# Minibinder variants against an Actinomycetes Asp23 family protein

Target, a cell envelope-related Asp23 family protein, possibly a single domain: MTPRSELTRSLLSVLDGIPGLRPASPAPSPVGGGVPWNLDALAVGIDDDLVEIRVVALALPLPPLLRAAEAALSTALEGTRWNDARLRLVVTDVDDGALAPRSRE

Starting design, an 80-residue minibinder: HLIINEGKGEVEMTYTLENAKIALKKAERMVKNPPKGRKRVKVKIYFPFEPGDENPPVLDYNITYKKLKRLLIMLVEELQ

The two are predicted to dock like this:
Amino acid sequence: MTPRSELTRSLLSVLDGIPGLRPASPAPSPVGGGVPWNLDALAVGIDDDLVEIRVVALALPLPPLLRAAEAALSTALEGTRWNDARLRLVVTDVDDGALAPRSRE
Amino acid sequence: HLIINEGKGEVEMTYTLENAKIALKKAERMVKNPPKGRKRVKVKIYFPFEPGDENPPVLDYNITYKKLKRLLIMLVEELQ
């Protein structure tokens, strides 16, 4: 397994631990049956000086979600060759469920 | 930082109450009287958590003015 593949897996694992965000990946084709490999890796872009993570927001408010994600993702870069890379966290969609009116408590 | 360009269908702003209120008024107007053939807007909203943050998280999405209005209502409520 390459260092990039290891980092990608680590970053996706971090995102899986953050309710309210998911990777901004292409939808699997229903015609093709189950997808044998993880399309979520397409939400992660790794260059020498930039790590970009693209996500969909499933809940609001965004600031605490983005703060938690940024901190956890930055921690995943520590001790890797991308330790000094810029982290770019991009919300590319807000799910309609996050925007629906609901009771406030 | 707030840039609203009706001719290009673009909104770019830093996440503040003042900017969200201004953008909301614009989105409401565009929903009521949409420009010819333009239902979507390119939106960039930056969330700087520290002063001087040069690489803040960003919402970067091409959405409808209706959805932008809904998003901005929620953002204004969060900031009040």

All structures and binding effects here were computed and would need confirming by experiment.

The site centred on a target strand, where L89 and V91 formed backbone hydrogen bonds with the binder's fourth strand. On one side, binder F47, F49 and P57 covered the target helix bearing P63, L66, R67 and E70. The binder's second helix met target L60, P61, D96 and L99.

## Trial 1: V to Y at position 58

With V to Y at position 58, predicted recognition of the target was intact. In the binder's fourth strand, tyrosine kept valine's backbone bonds to target L89 and V91 and its contact with V90. It also reached target R88, without net benefit, so the start remained the working design.

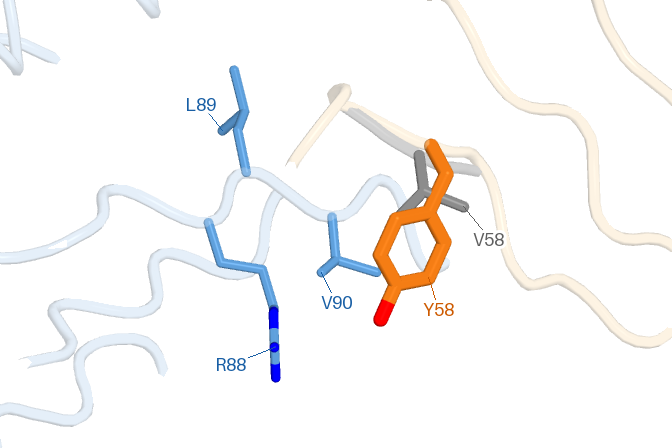
V to Y at position 58, with the old side chain gray, the new one orange and target R88, L89 and V90 blue. Only one of the repeated predictions is pictured each time, with dashes for its possible hydrogen bonds; the text follows the consensus of the predictions, so the two can differ.

## Trial 2: N to K at position 55, D to E at position 60

The computed verdict on N to K at position 55 with D to E at position 60 was a setback. Binder loop residue 55 lost its hydrogen bond to the target L87 backbone and brought a positive charge near target R88. Binder E60 formed a salt bridge with that arginine, apparently too little compensation, though neither mutation was tested alone.

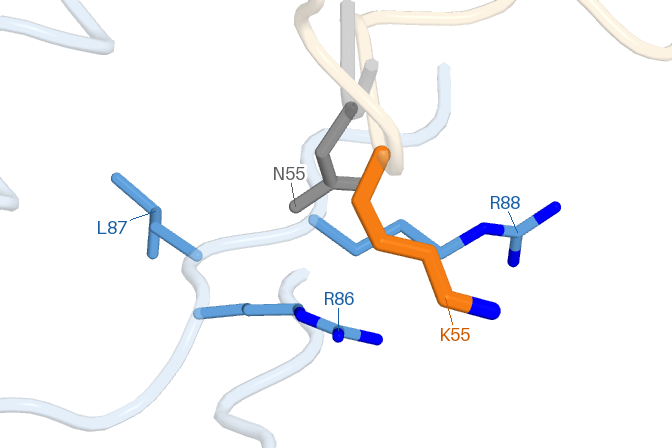
N to K at position 55, with target R86, L87 and R88.

## Trial 3: E to D at position 78

With E to D at position 78, affinity was estimated to be higher than the working design's. The shorter acid, in the binder's second helix, still touched target P61 and gained a salt bridge with target R102, which binder M74 now also contacted. These gains may have outweighed losses at binder F47 and R70. The mutation was carried forward.

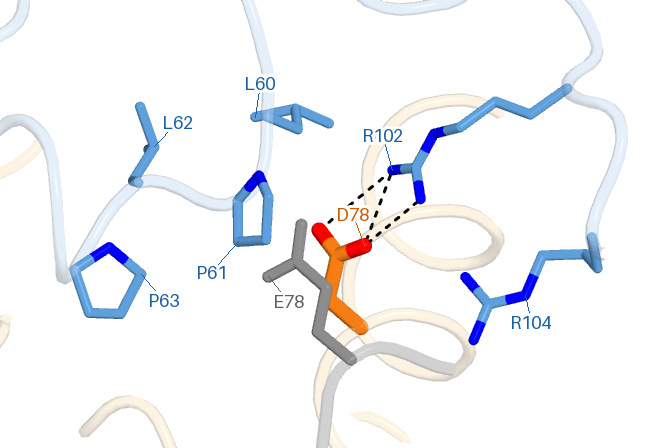
E to D at position 78, with target residues including P61 and R102.

## Trial 4: F to L at position 49

Predicted binding after F to L at position 49 improved. Phenylalanine in this binder loop had rested on target P63, L66 and R67. Leucine lay against L66, R67 and E70 of that helix, and its backbone hydrogen-bonded to R67. A smaller hydrophobic group perhaps let the loop settle better. Leucine joined the working design.

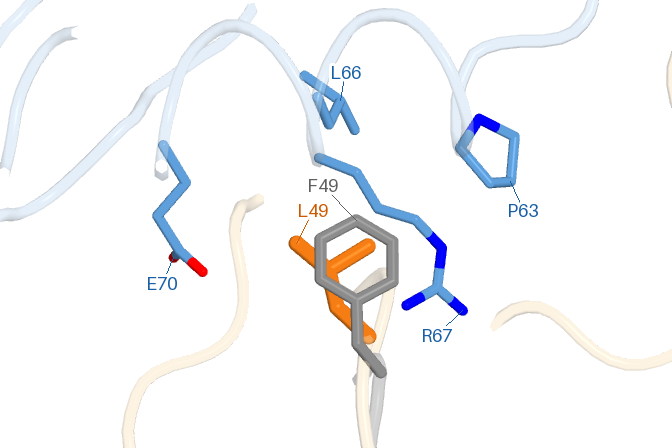
F to L at position 49, with target P63, L66, R67 and E70.

## Trial 5: Y to I at position 15

With Y to I at position 15, modelled recognition was poorer. The binder's loop tyrosine had leaned on target P63, whereas isoleucine made no lasting contact. Aromatic rings sit well against proline, and the shorter side chain probably could not reach it.

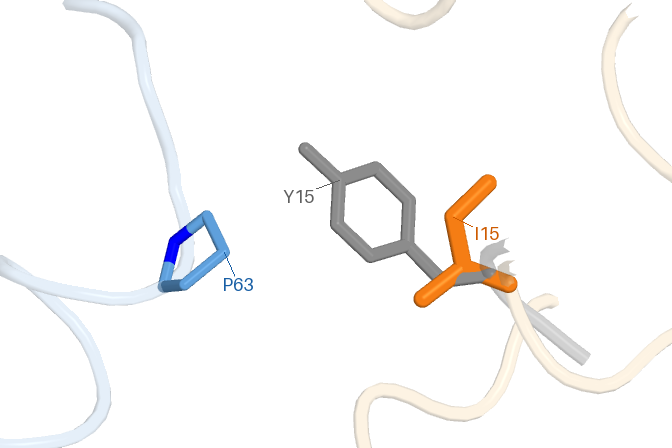
Y to I at position 15, with target P63.

## Trial 6: L to A at position 49

L to A at position 49 amounted to a predicted setback. Alanine gave up leucine's contacts with target L66, R67 and E70, including the backbone hydrogen bond. Although leucine had bettered the larger phenylalanine, a methyl group seemed too small to cover this patch.

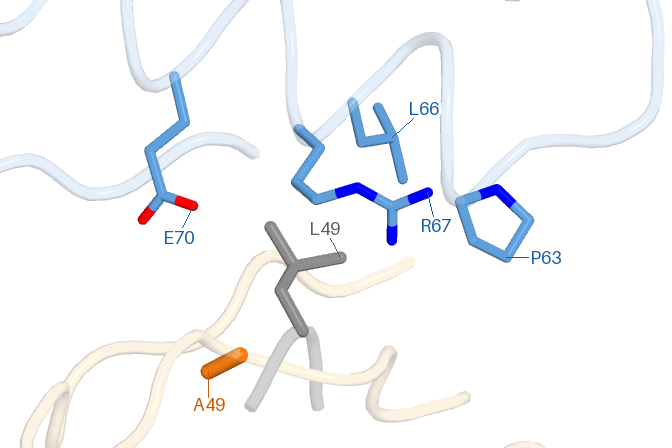
L to A at position 49, with target P63, L66, R67 and E70.

## Trial 7: N to Q at position 55

Estimated affinity with N to Q at position 55 was lower than the working design's. Both amides touched target R86, but only asparagine hydrogen-bonded to the target L87 backbone. The extra methylene likely put the amide out of position, and the earlier lysine had lost the same bond.

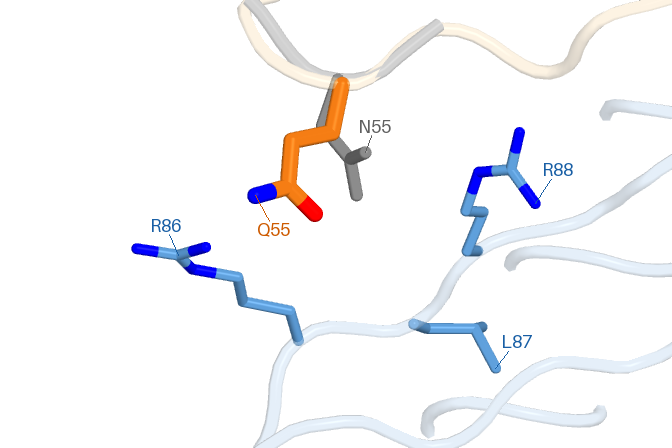
N to Q at position 55, with target R86, L87 and R88.

## Trial 8: K to R at position 67, L to G at position 71

Computed binding after K to R at position 67 and L to G at position 71 was sharply reduced. In the binder's second helix, arginine preserved lysine's contacts, including salt bridges to target D93 and D96. Glycine only grazed target L99, where leucine had packed, and binder Y61 lost its hydrogen bonds to the target. The contacts pointed toward glycine, but this pair alone could not establish that.

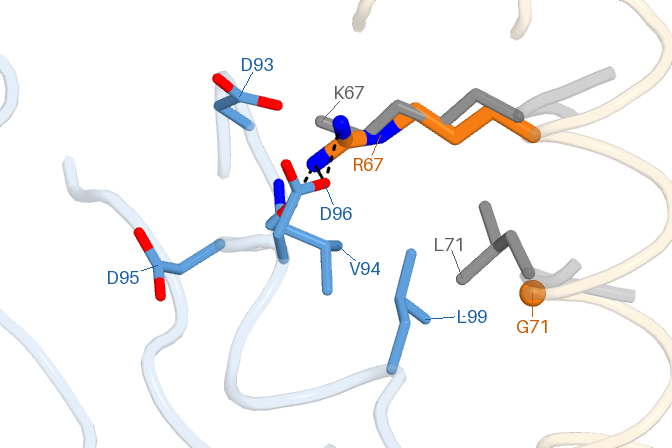
K to R at position 67 and L to G at position 71, with target D93, D96 and L99.

## Trial 9: L to W at position 49, P to Y at position 57

With L to W at position 49 and P to Y at position 57, predicted recognition was far poorer. Tryptophan retained only target R67 of leucine's partners. Tyrosine kept proline's contacts with target L66 and L89, reached R67 and hydrogen-bonded to E70. Two bulky loop residues may have competed for the same helix surface.

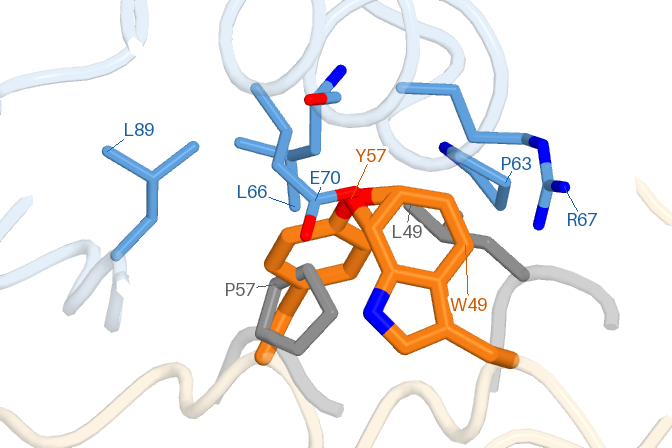
L to W at position 49 and P to Y at position 57, with target L66, R67, E70 and L89.

## Trial 10: P to W at position 57

The prediction for P to W at position 57 was a major setback. Like tyrosine, tryptophan added contacts with target R67 and E70, but binder L49 lost its hold on target L66 and R67. A large ring here probably displaced its useful neighbour, and removing proline may also have loosened the loop.

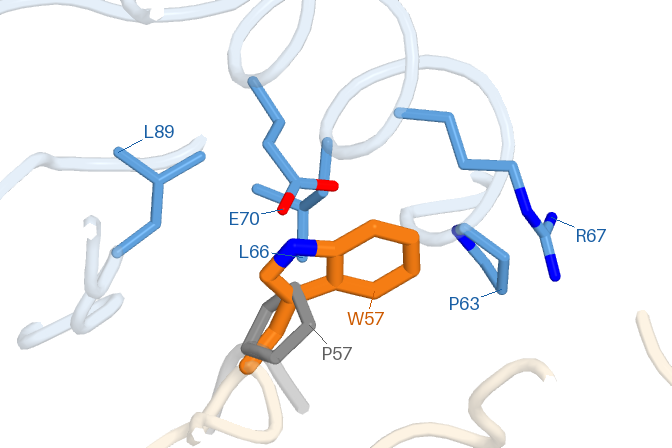
P to W at position 57, with target L66, R67, E70 and L89.

## Trial 11: L to G at position 71

With L to G at position 71 alone, affinity was estimated to be far below the working design's. Contact with target L99 nearly vanished, binder Y61 lost its hydrogen bonds to target D93 and V94, and binder K67 lost its bridge to D93. Glycine thus sufficed for a large loss, plausibly by removing hydrophobic packing and destabilizing the helix.

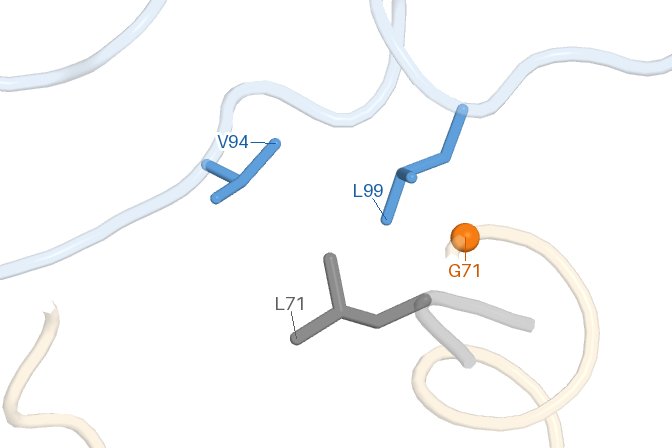
L to G at position 71, with target V94 and L99.

## Trial 12: D to T at position 60

Modelled binding after D to T at position 60 was essentially unchanged. Either residue paired with target V91 through the backbone, which may explain why this strand position tolerated losing its charge. The working design kept aspartate.

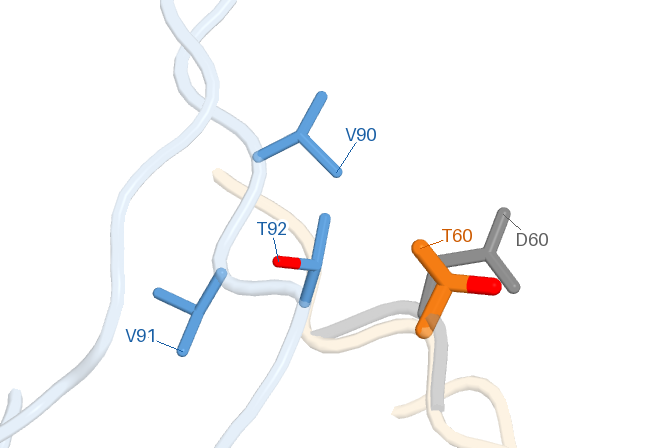
D to T at position 60, with target V90, V91 and T92.

## Trial 13: A to L at position 20

With A to L at position 20, computed recognition stayed about the same. Neither residue, in the binder's first helix, made a steady target contact. Elsewhere, binder R70 gained hydrogen bonds to the backbone of target L99 and A100 without evident benefit, and alanine was retained.

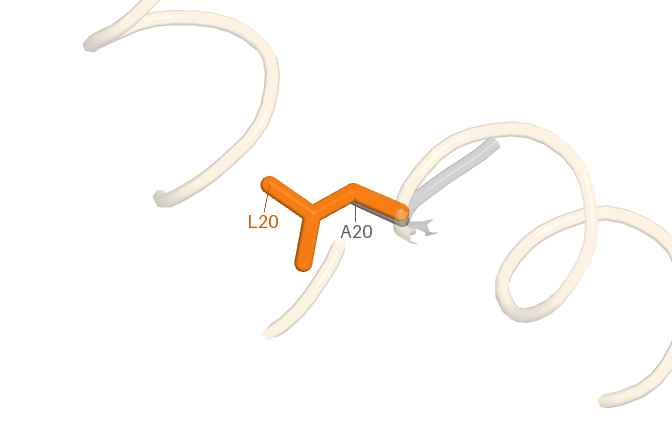
A to L at position 20, with no target residue near enough to show.

## Trial 14: F to R at position 47, Y to R at position 61

F to R at position 47 with Y to R at position 61 was a severe predicted setback. From the binder's third and fourth strands, F47 had covered target L62, P63 and L66, and Y61 had lain along target T92, D93 and V94. The variant could not be placed reliably, so its contacts were unknown. Putting charge against a hydrophobic patch was one possible cause.

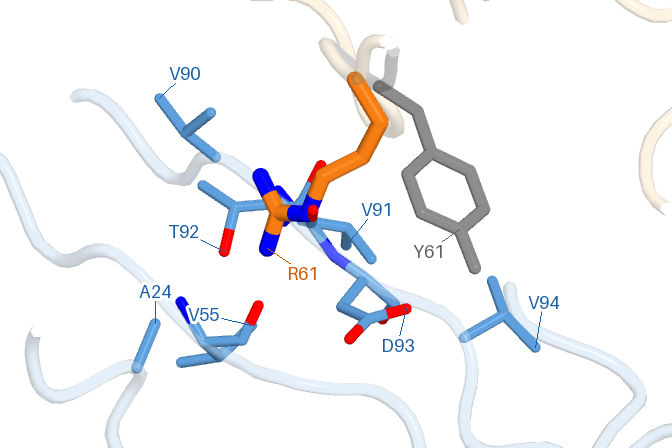
Y to R at position 61, overlaid on the earlier design's pose, with target residues including T92, D93 and V94.

## Trial 15: F to M at position 47

Estimated affinity with F to M at position 47 fell below the working design's. Methionine kept target L62 and L66 but lost P63, while binder P57 lost target L89. The flexible chain may have supported this hydrophobic cluster less well than the ring.

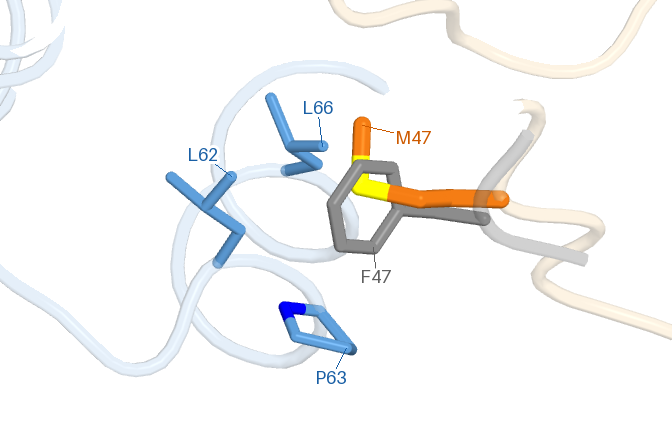
F to M at position 47, with target L62, P63 and L66.

## Trial 16: L to E at position 49, K to F at position 67

Predicted binding after L to E at position 49 and K to F at position 67 was greatly reduced. Glutamate lost leucine's contact with target L66 and sat near the similarly charged E70. Phenylalanine touched target V94 and L99 but forfeited lysine's salt bridges to D93 and D96. Both mutations seemed ill suited to nearby target acids, and their shares could not be separated.

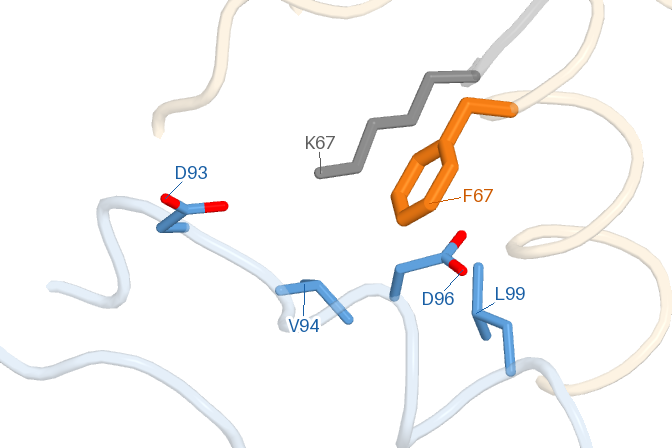
K to F at position 67, with target D93, V94, D96 and L99.

## Trial 17: L to V at position 71

With L to V at position 71, modelled recognition was poorer. Valine still touched target L99, so the contacts did not explain the decline. Its shorter reach or lower helix propensity may have mattered.

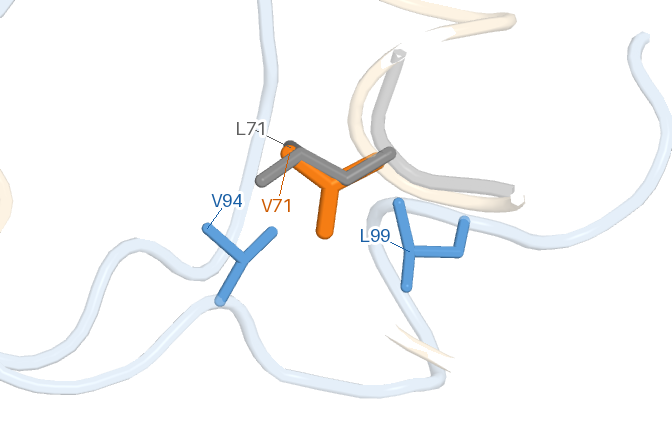
L to V at position 71, with target V94 and L99.

## Trial 18: D to Q at position 78

The computed result of D to Q at position 78 was a large setback. Both residues rested on target P61, and the earlier salt bridge to target R102 appeared in neither model, leaving no contact to account for the drop. Since aspartate had also outperformed glutamate, both short length and negative charge may have helped.

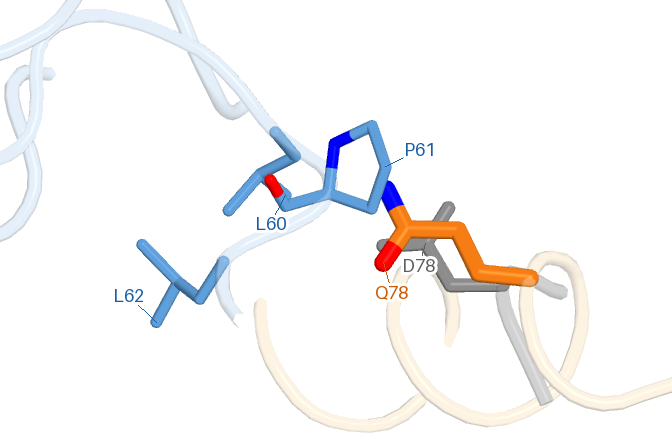
D to Q at position 78, with target L60, P61 and L62.

## Trial 19: F to V at position 47, Y to L at position 61

With F to V at position 47 and Y to L at position 61, affinity was estimated to exceed the working design's. Valine kept target P63 and L66 but released L62. Leucine stayed against target T92 and D93, without tyrosine's hydrogen bonds or its contact with V94. Meanwhile, binder L59 reached target L62 and binder L49 reached target P63, suggesting that smaller side chains let their neighbours close in. Both mutations were kept, and neither could be credited alone.

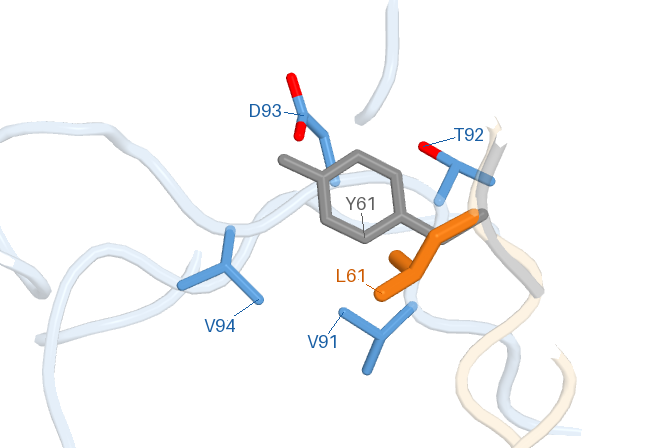
Y to L at position 61, with target V91, T92, D93 and V94.

## The design with V47, L49, L61 and D78

The best design overall, predicted to bind far better than the start, was: HLIINEGKGEVEMTYTLENAKIALKKAERMVKNPPKGRKRVKVKIYVPLEPGDENPPVLDLNITYKKLKRLLIMLVEDLQ

It combined F to V at position 47, F to L at position 49, Y to L at position 61 and E to D at position 78. Its confidently modelled interface included salt bridges from binder E50 to target R67, and from binder E77 and D78 to target R102.

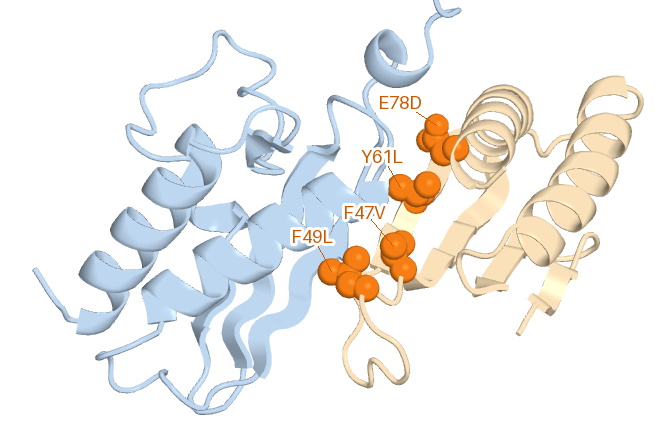
The final complex, with the target pale blue, the binder pale orange and side chains that differ from the start as orange spheres.

## What this target wants from a binder

The predictions favored a binder strand, at positions 58 to 60, paired through its backbone with target L89 and V91, with some freedom in side chains 58 and 60. Over the target helix around P63 and L66, they favored fitted hydrophobic groups: tyrosine at binder position 15, leucine at 49 and proline at 57. Compact valine at 47 did well together with leucine at 61, and asparagine at 55 suited the target L87 backbone. On the binder's second helix, the preferred set was a positive residue at 67 for target D93 and D96, leucine at 71 for target L99, and aspartate at 78 near target P61 and R102.

The predictions argued against large aromatics at binder position 57, alanine at 49, methionine at 47, smaller residues at 71, longer ones at 55 or 78, and paired arginines at 47 and 61. Charges placed beside like charges on the target also appeared in poorer variants, though only within double mutations. Added contacts alone were a poor guide, especially when they came at a neighbour's expense.